Nanobody replacements against bacterial L factor

The site on L factor posed a problem of mixed chemistry. Its largely helical surface set nonpolar side chains among several acidic groups and an arginine, so a binder had to cover the greasy part while accommodating charges of both signs. No binding was measured, and every structure and outcome below came from computational prediction.

Target sequence: MLKNALATLAQAQEESLGDNKPADDLLNLEGLDRDMAFKLAARGVCTLEDLADQGIDDLADIEGLTDEKAGELIMAARNICWFGDEA

Starting nanobody (VHH): QVQLVESGGGLVQPGGSLRLSCAASGSTGWIYTMGWYRQAPGEQRESVASMYSNGNTEYADSVKGRFTISRDNAKNTVALQMNSLKPEDTAVYYCHALVLLRRGNEDYWGQGTQVTVSS

Residues were numbered sequentially along each chain, without an antibody numbering scheme. In the starting model, the binder's CDR1 and Leu100 of its CDR3 covered a patch around target Ile56, Gly71 and Met75, while CDR3 residues 101 to 105 engaged target Asp53, Asp58 and Arg78. All replacements were in the binder. Each mutant was made from and compared with the incumbent, the best design up to that point.

Mutant 1. Asn54Lys/Asn105Tyr changed a CDR2 residue that grazed target Glu68 and Glu72 and a CDR3 residue that hydrogen-bonded to target Arg78. Computed binding went down sharply. The model found no reliable placement for the nanobody. A bulky ring may have been a poor substitute for the small amide beside Arg78, but the lysine could also have contributed.

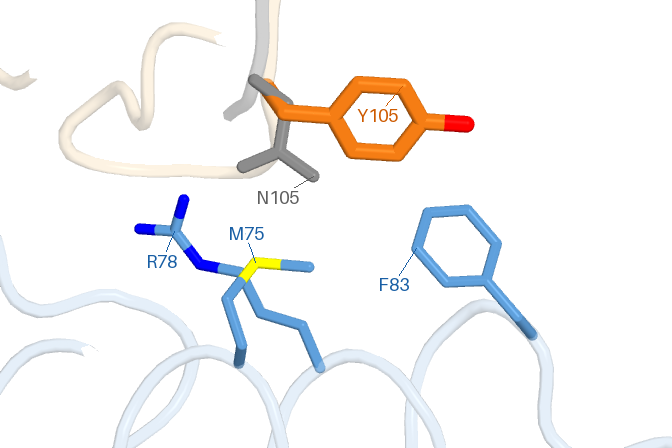
Asn105Tyr overlaid on the earlier pose near target Met75, Arg78 and Phe83, with the old side chain gray, the new one orange and target residues blue. Here and below, any dashes link polar atoms that lie close in one sampled model; the discussion ignores those that don't recur across predictions.

Mutant 2. Trp30Tyr exchanged the CDR1 indole that lay against target Ile56, Asp67, Glu68 and Gly71. The modelled interface improved, and this mutant became the incumbent. Tyr30 kept only the Ile56 and Asp67 contacts, so the gain did not come from touching more residues. A smaller ring with a polar tip perhaps suited this boundary between nonpolar and acidic surface.

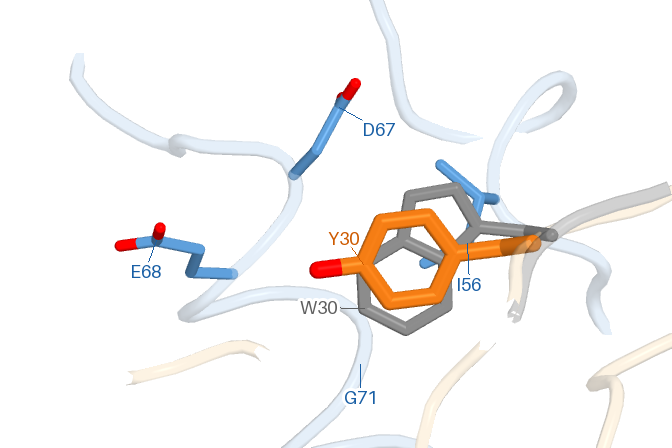
Trp30Tyr beside target Ile56, Asp67, Glu68 and Gly71.

Mutant 3. Tyr32Ala/Gly104Pro removed a CDR1 ring resting on target Gly71 and Met75 and altered a CDR3 residue whose backbone hydrogen-bonded to target Arg78. The mutant was predicted to bind far worse. No dependable complex emerged. Alanine probably left the nonpolar patch uncovered, while proline may have distorted the loop, and either could have sufficed.

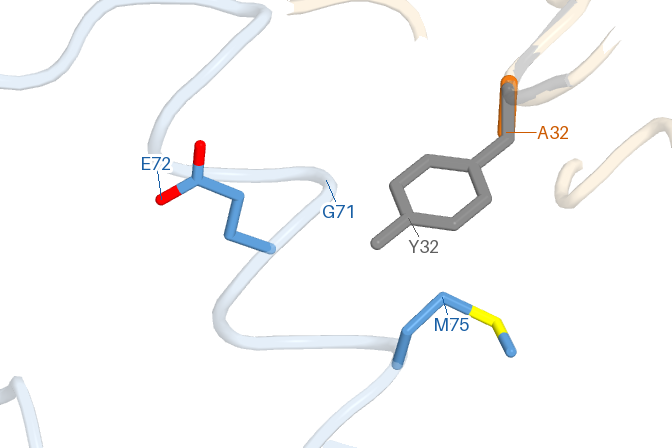
Tyr32Ala superimposed on the earlier pose, with target Gly71, Glu72 and Met75.

Mutant 4. Tyr32Leu/Gly104Asp revisited the same ring over target Gly71 and Met75 and the same backbone link to Arg78. A weaker binder was expected. Leu32 reached only Met75, and Asp104 preserved the backbone bond without forming a salt bridge. New contacts from binder Leu100 to target Ile74 and Arg78, and from binder Asn105 to Met75, did not compensate. Glycine leaves a flat spot on a helix, which a ring may cover better than a branched chain.

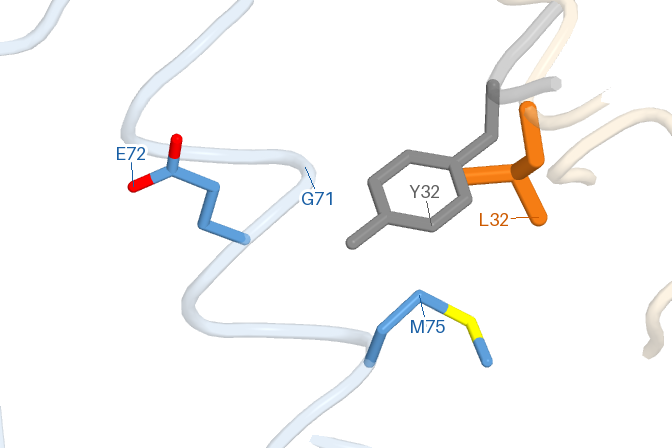
Tyr32Leu near target Gly71, Glu72 and Met75.

Mutant 5. Arg102Leu/Arg103Lys altered both CDR3 arginines. Arg102 had formed a salt bridge with target Asp58, and Arg103 had held target Asp53 through a salt bridge, close packing and a backbone-to-backbone hydrogen bond. The modelled interface deteriorated severely. The nanobody's position became uncertain. Leucine could not pair with an acid, and lysine, although positive, may have been an inadequate stand-in for the flat guanidinium group.

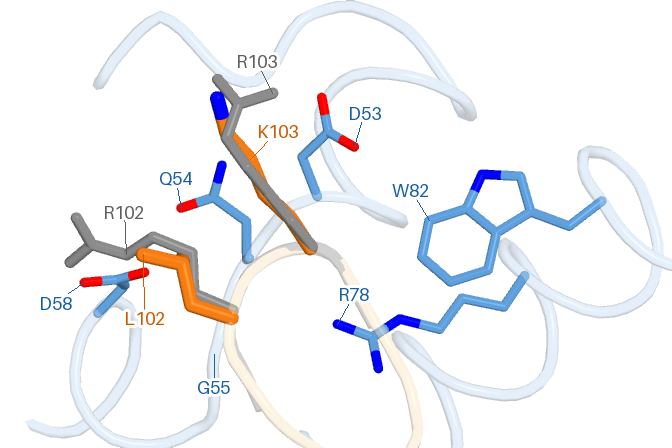
Arg102Leu/Arg103Lys with nearby target residues, including Asp53, Asp58 and Arg78.

Mutant 6. Leu101Gln/Arg102Leu changed the CDR3 residue whose backbone bonded to target Arg78, along with the partner of target Asp58. Computed binding fell steeply. Again no pose could be trusted. Arg103 was intact this time, which cast suspicion on the shared loss of Arg102, though the glutamine was not cleared.

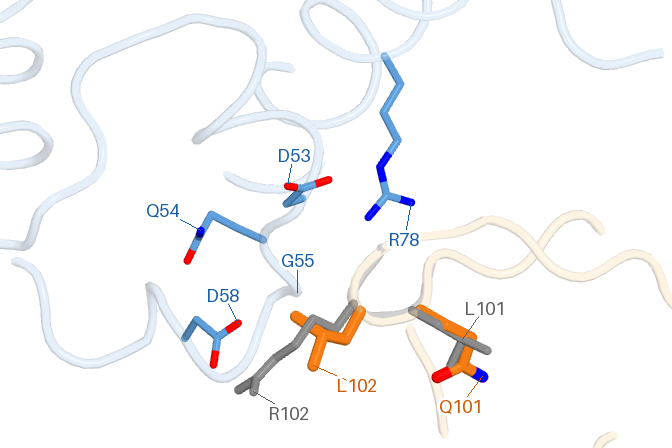
Leu101Gln/Arg102Leu in the vicinity of target Asp53, Asp58 and Arg78.

Mutant 7. Asn54Ala/Arg102Gly removed a CDR2 hydrogen bond to target Glu72, present in the incumbent, and the salt bridge to target Asp58. The result was expected to be a much weaker binder. It had no well-defined binding mode. Every mutant lacking Arg102 had fared this way, suggesting that the charge pair anchored the loop, although each carried a second replacement.

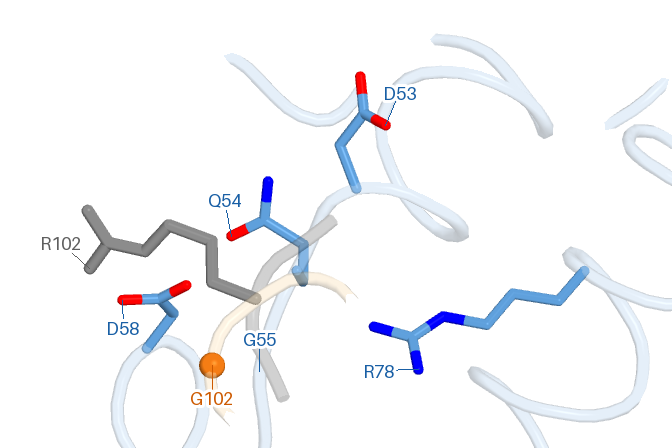
Arg102Gly shown with target Asp53, Asp58 and Arg78.

Mutant 8. Leu98Tyr/Leu100Ile changed two CDR3 leucines, the first just brushing target Met75 and the second lying against Gly71 and Met75. This pair was predicted to bind worse. Tyr98 still hardly reached Met75. Ile100 added target Ile74 and binder Asn105 met Met75, but binder Tyr32 lost Gly71. The new shapes may have disturbed how the two loops shared the patch.

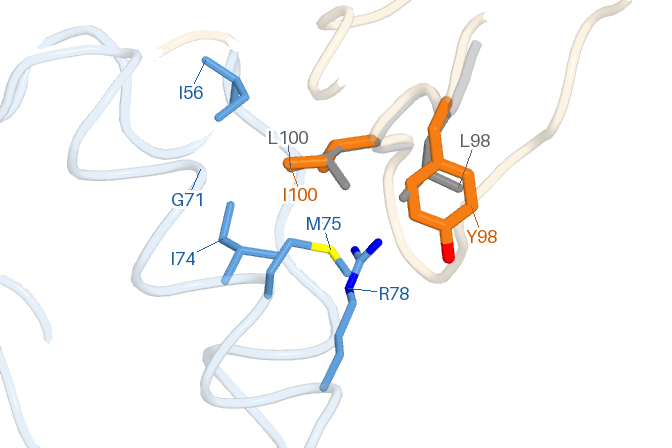
Leu98Tyr/Leu100Ile near target Gly71, Ile74 and Met75.

Mutant 9. Tyr30Ile/Leu101Glu replaced the ring against target Ile56 and Asp67 and the side chain of a residue backbone-bonded to target Arg78. Computed binding went down. The new residues retained those contacts, while binder Ser53 met target Glu68 and binder Leu100 gained packing and a backbone hydrogen bond with target Ile56. These contacts did not explain the decline, though an extra negative charge might have been unwelcome on an acidic target.

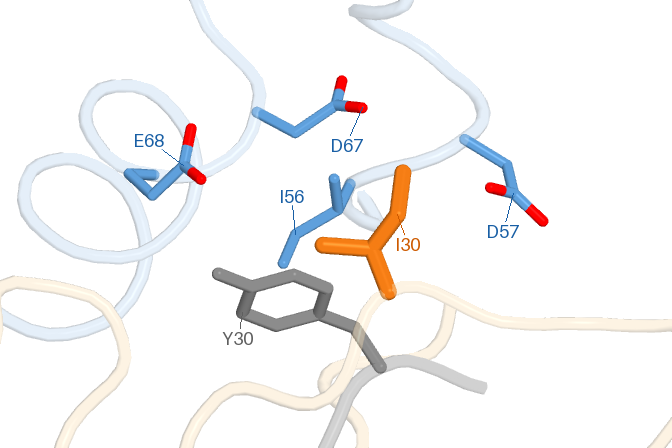
Tyr30Ile alongside target Ile56, Asp57, Asp67 and Glu68.

Mutant 10. Tyr30Trp/Arg103Ile restored the original ring by target Ile56 and Asp67 and replaced the arginine that held target Asp53. The modelled interface deteriorated greatly. No credible docking remained. Because the starting design had docked with Trp30 and differed only at position 103, the isoleucine was the likely cause, presumably because it could not pair with Asp53.

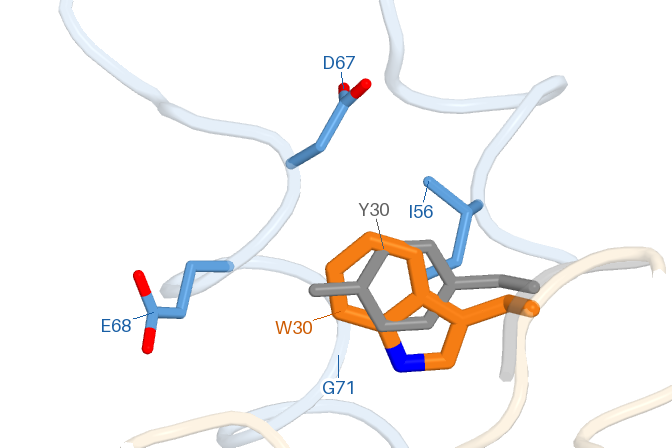
Tyr30Trp with target Ile56, Asp67, Glu68 and Gly71.

Mutant 11. Tyr32Thr/Leu100Trp changed both residues covering target Gly71 and Met75. Much worse binding was predicted. The model could not settle on an arrangement of the two chains. Threonine may have been too small to cover the patch, or tryptophan too large for the leucine's space.

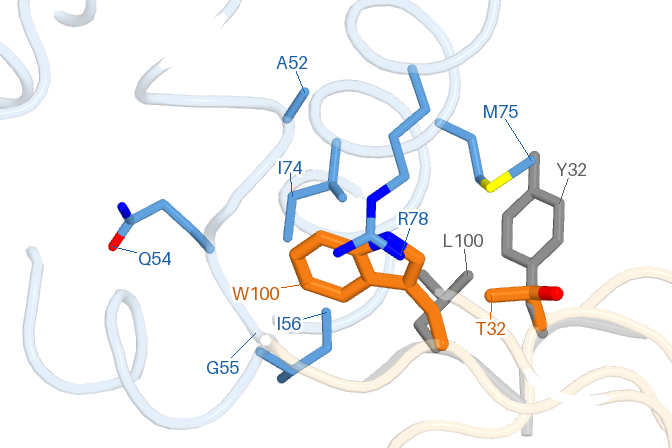
Tyr32Thr/Leu100Trp overlaid on the earlier pose, near target Ile56, Ile74, Met75 and Arg78.

Mutant 12. Tyr32Phe/Gly104Ala took the hydroxyl off the ring over target Gly71 and Met75 and added a methyl to a residue backbone-bonded to target Arg78. Computed binding went up, and both replacements entered the incumbent. Phe32 kept its predecessor's contacts and added target Glu72, while Ala104 maintained the backbone bond. Binder Asn105 gained contact with Met75 as Leu100 lost it. A more hydrophobic ring or a less flexible loop could have helped, but their contributions were not separated.

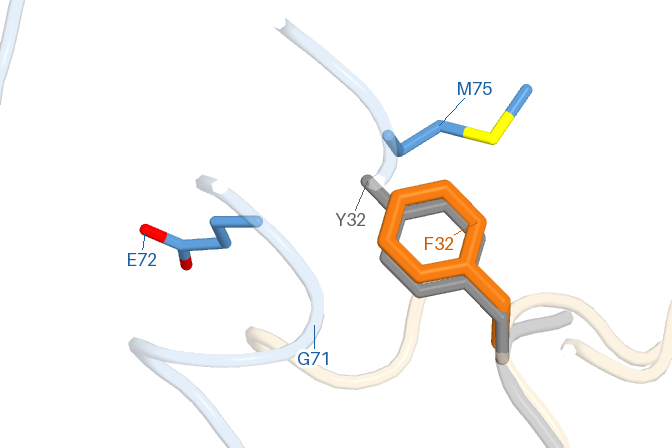
Tyr32Phe beside target Gly71, Glu72 and Met75.

Mutant 13. Tyr30His/Asn54Ser replaced the ring against target Ile56 and Asp67 and the amide bonded to target Glu72. The mutant was expected to be a weaker binder. His30 traded its contacts for a hydrogen bond and packing with target Asp57, and Ser54 only skimmed Glu68 and Glu72. Binder Ser53 and Leu100 gained the same contacts as in mutant 9, and Asn105 left Met75. The smaller side chains probably could not maintain the earlier fit.

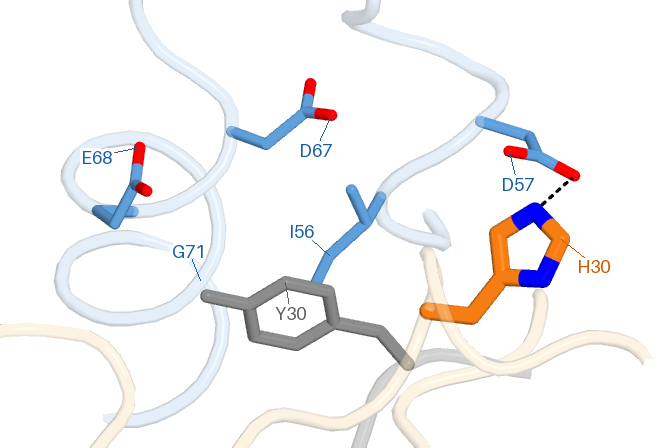
Tyr30His among target Ile56, Asp57, Asp67, Glu68 and Gly71.

Mutant 14. Asn105Glu alone changed the amide that touched target Met75 and hydrogen-bonded to Arg78. Computed binding dropped drastically. Although glutamate might have paired with the arginine, no convincing complex was obtained. Like the tyrosine in mutant 1, it was longer than asparagine, suggesting limited room, and its charge may have added a penalty beside Met75.

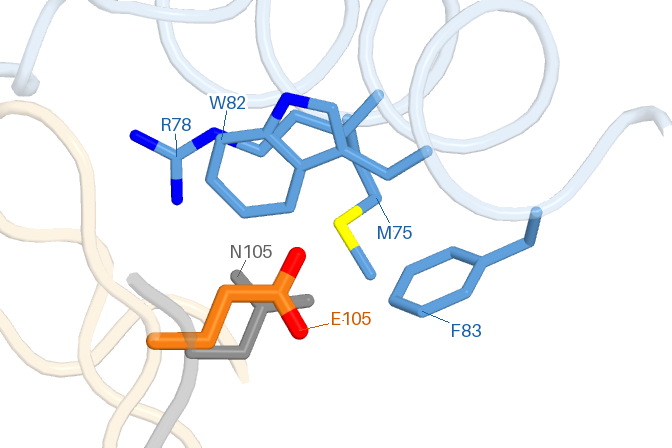
Asn105Glu near target Met75, Arg78, Trp82 and Phe83.

Mutant 15. Leu101Val shortened a residue whose recognized contact was its backbone bond to target Arg78. The modelled interface deteriorated. That bond survived, binder Leu100 gained a backbone bond to target Ile56 and packing with Ile56 and Ile74, and binder Asn105 lost Met75. Leucine may have helped shape the loop, since both valine here and glutamate in mutant 9 accompanied a shift in the contacts of Leu100.

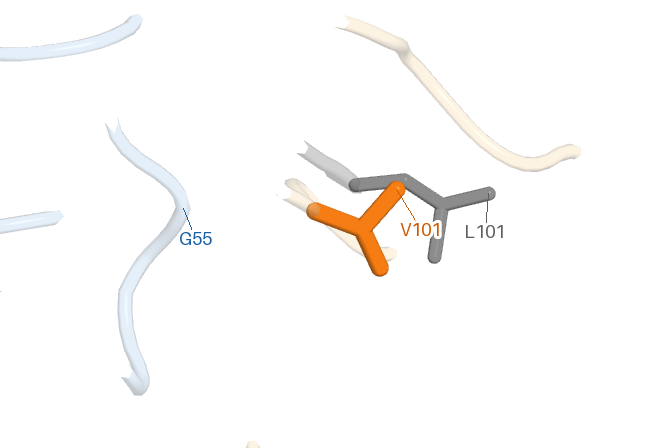
Leu101Val next to target Gly55.

Mutant 16. Tyr30Phe/Ala104Gly removed the hydroxyl from the ring by target Ile56 and Asp67 and the methyl from a residue backbone-bonded to target Arg78. The prediction was for worse binding. Both positions kept their contacts, leaving the decline unexplained. The hydroxyl may have suited its acidic surroundings, or the alanine may have steadied the loop.

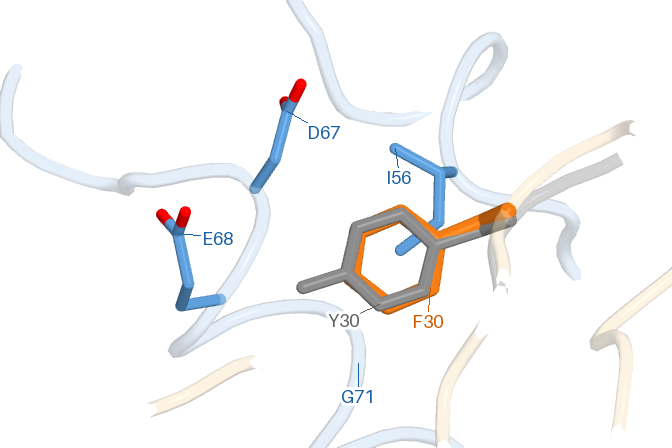
Tyr30Phe near target Ile56, Asp67, Glu68 and Gly71.

Mutant 17. Thr28Asp/Tyr52Lys introduced charges in CDR1 and CDR2, at positions with no persistent target contact. A stronger binder was expected, and it became the incumbent. Neither new residue made steady contact, and binder Asn105 lost its packing with target Met75, so the contacts offered no explanation. Lys52 might have been attracted to the acidic target from a distance, or either replacement might have influenced loop shape.

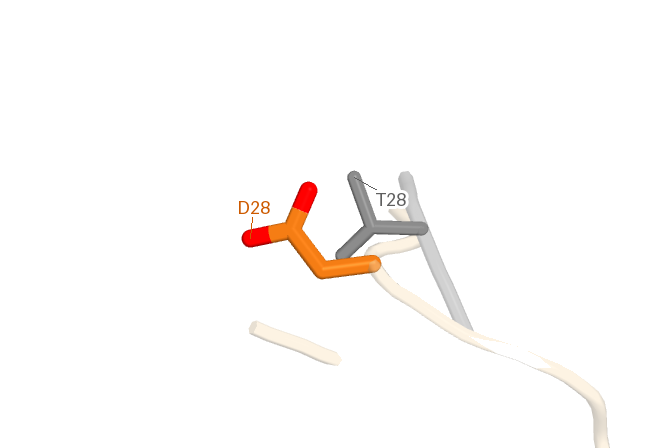
Thr28Asp, with no target residue close enough to be drawn.

Mutant 17 was the best design overall, carrying Thr28Asp/Trp30Tyr/Tyr32Phe/Tyr52Lys/Gly104Ala. It was predicted to bind far better than the starting nanobody, and its interface was modelled with confidence.

Final sequence: QVQLVESGGGLVQPGGSLRLSCAASGSDGYIFTMGWYRQAPGEQRESVASMKSNGNTEYADSVKGRFTISRDNAKNTVALQMNSLKPEDTAVYYCHALVLLRRANEDYWGQGTQVTVSS

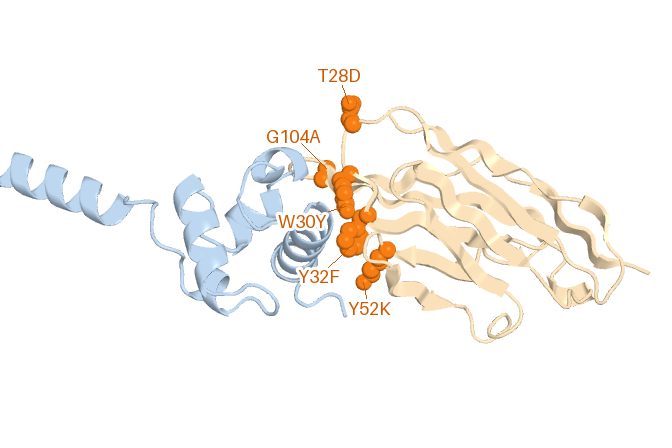
The final complex, with the target pale blue, the binder pale orange and side chains that differ from the start as orange spheres.

For the nonpolar part of this target, the predictions favored tyrosine at binder position 30 against target Ile56 and Asp67, with phenylalanine at 32 and leucine at 100 over target Gly71 and Met75. On the polar side they favored binder Arg102 and Arg103 facing target Asp58 and Asp53, and binder Asn54 bonded to target Glu72. Target Arg78 was best met by the backbones of binder Leu101 and Ala104 and the small neutral amide of Asn105. Binder Asp28 and Lys52 were favored as a pair, without direct contact.

The predictions argued against giving up either arginine, losing the ring at 32, enlarging 100 or 105, and placing acids at 101, 104 or 105, though much of this evidence came from paired replacements. Extra contacts alone were a poor guide, since several mutants that gained them were predicted to bind worse.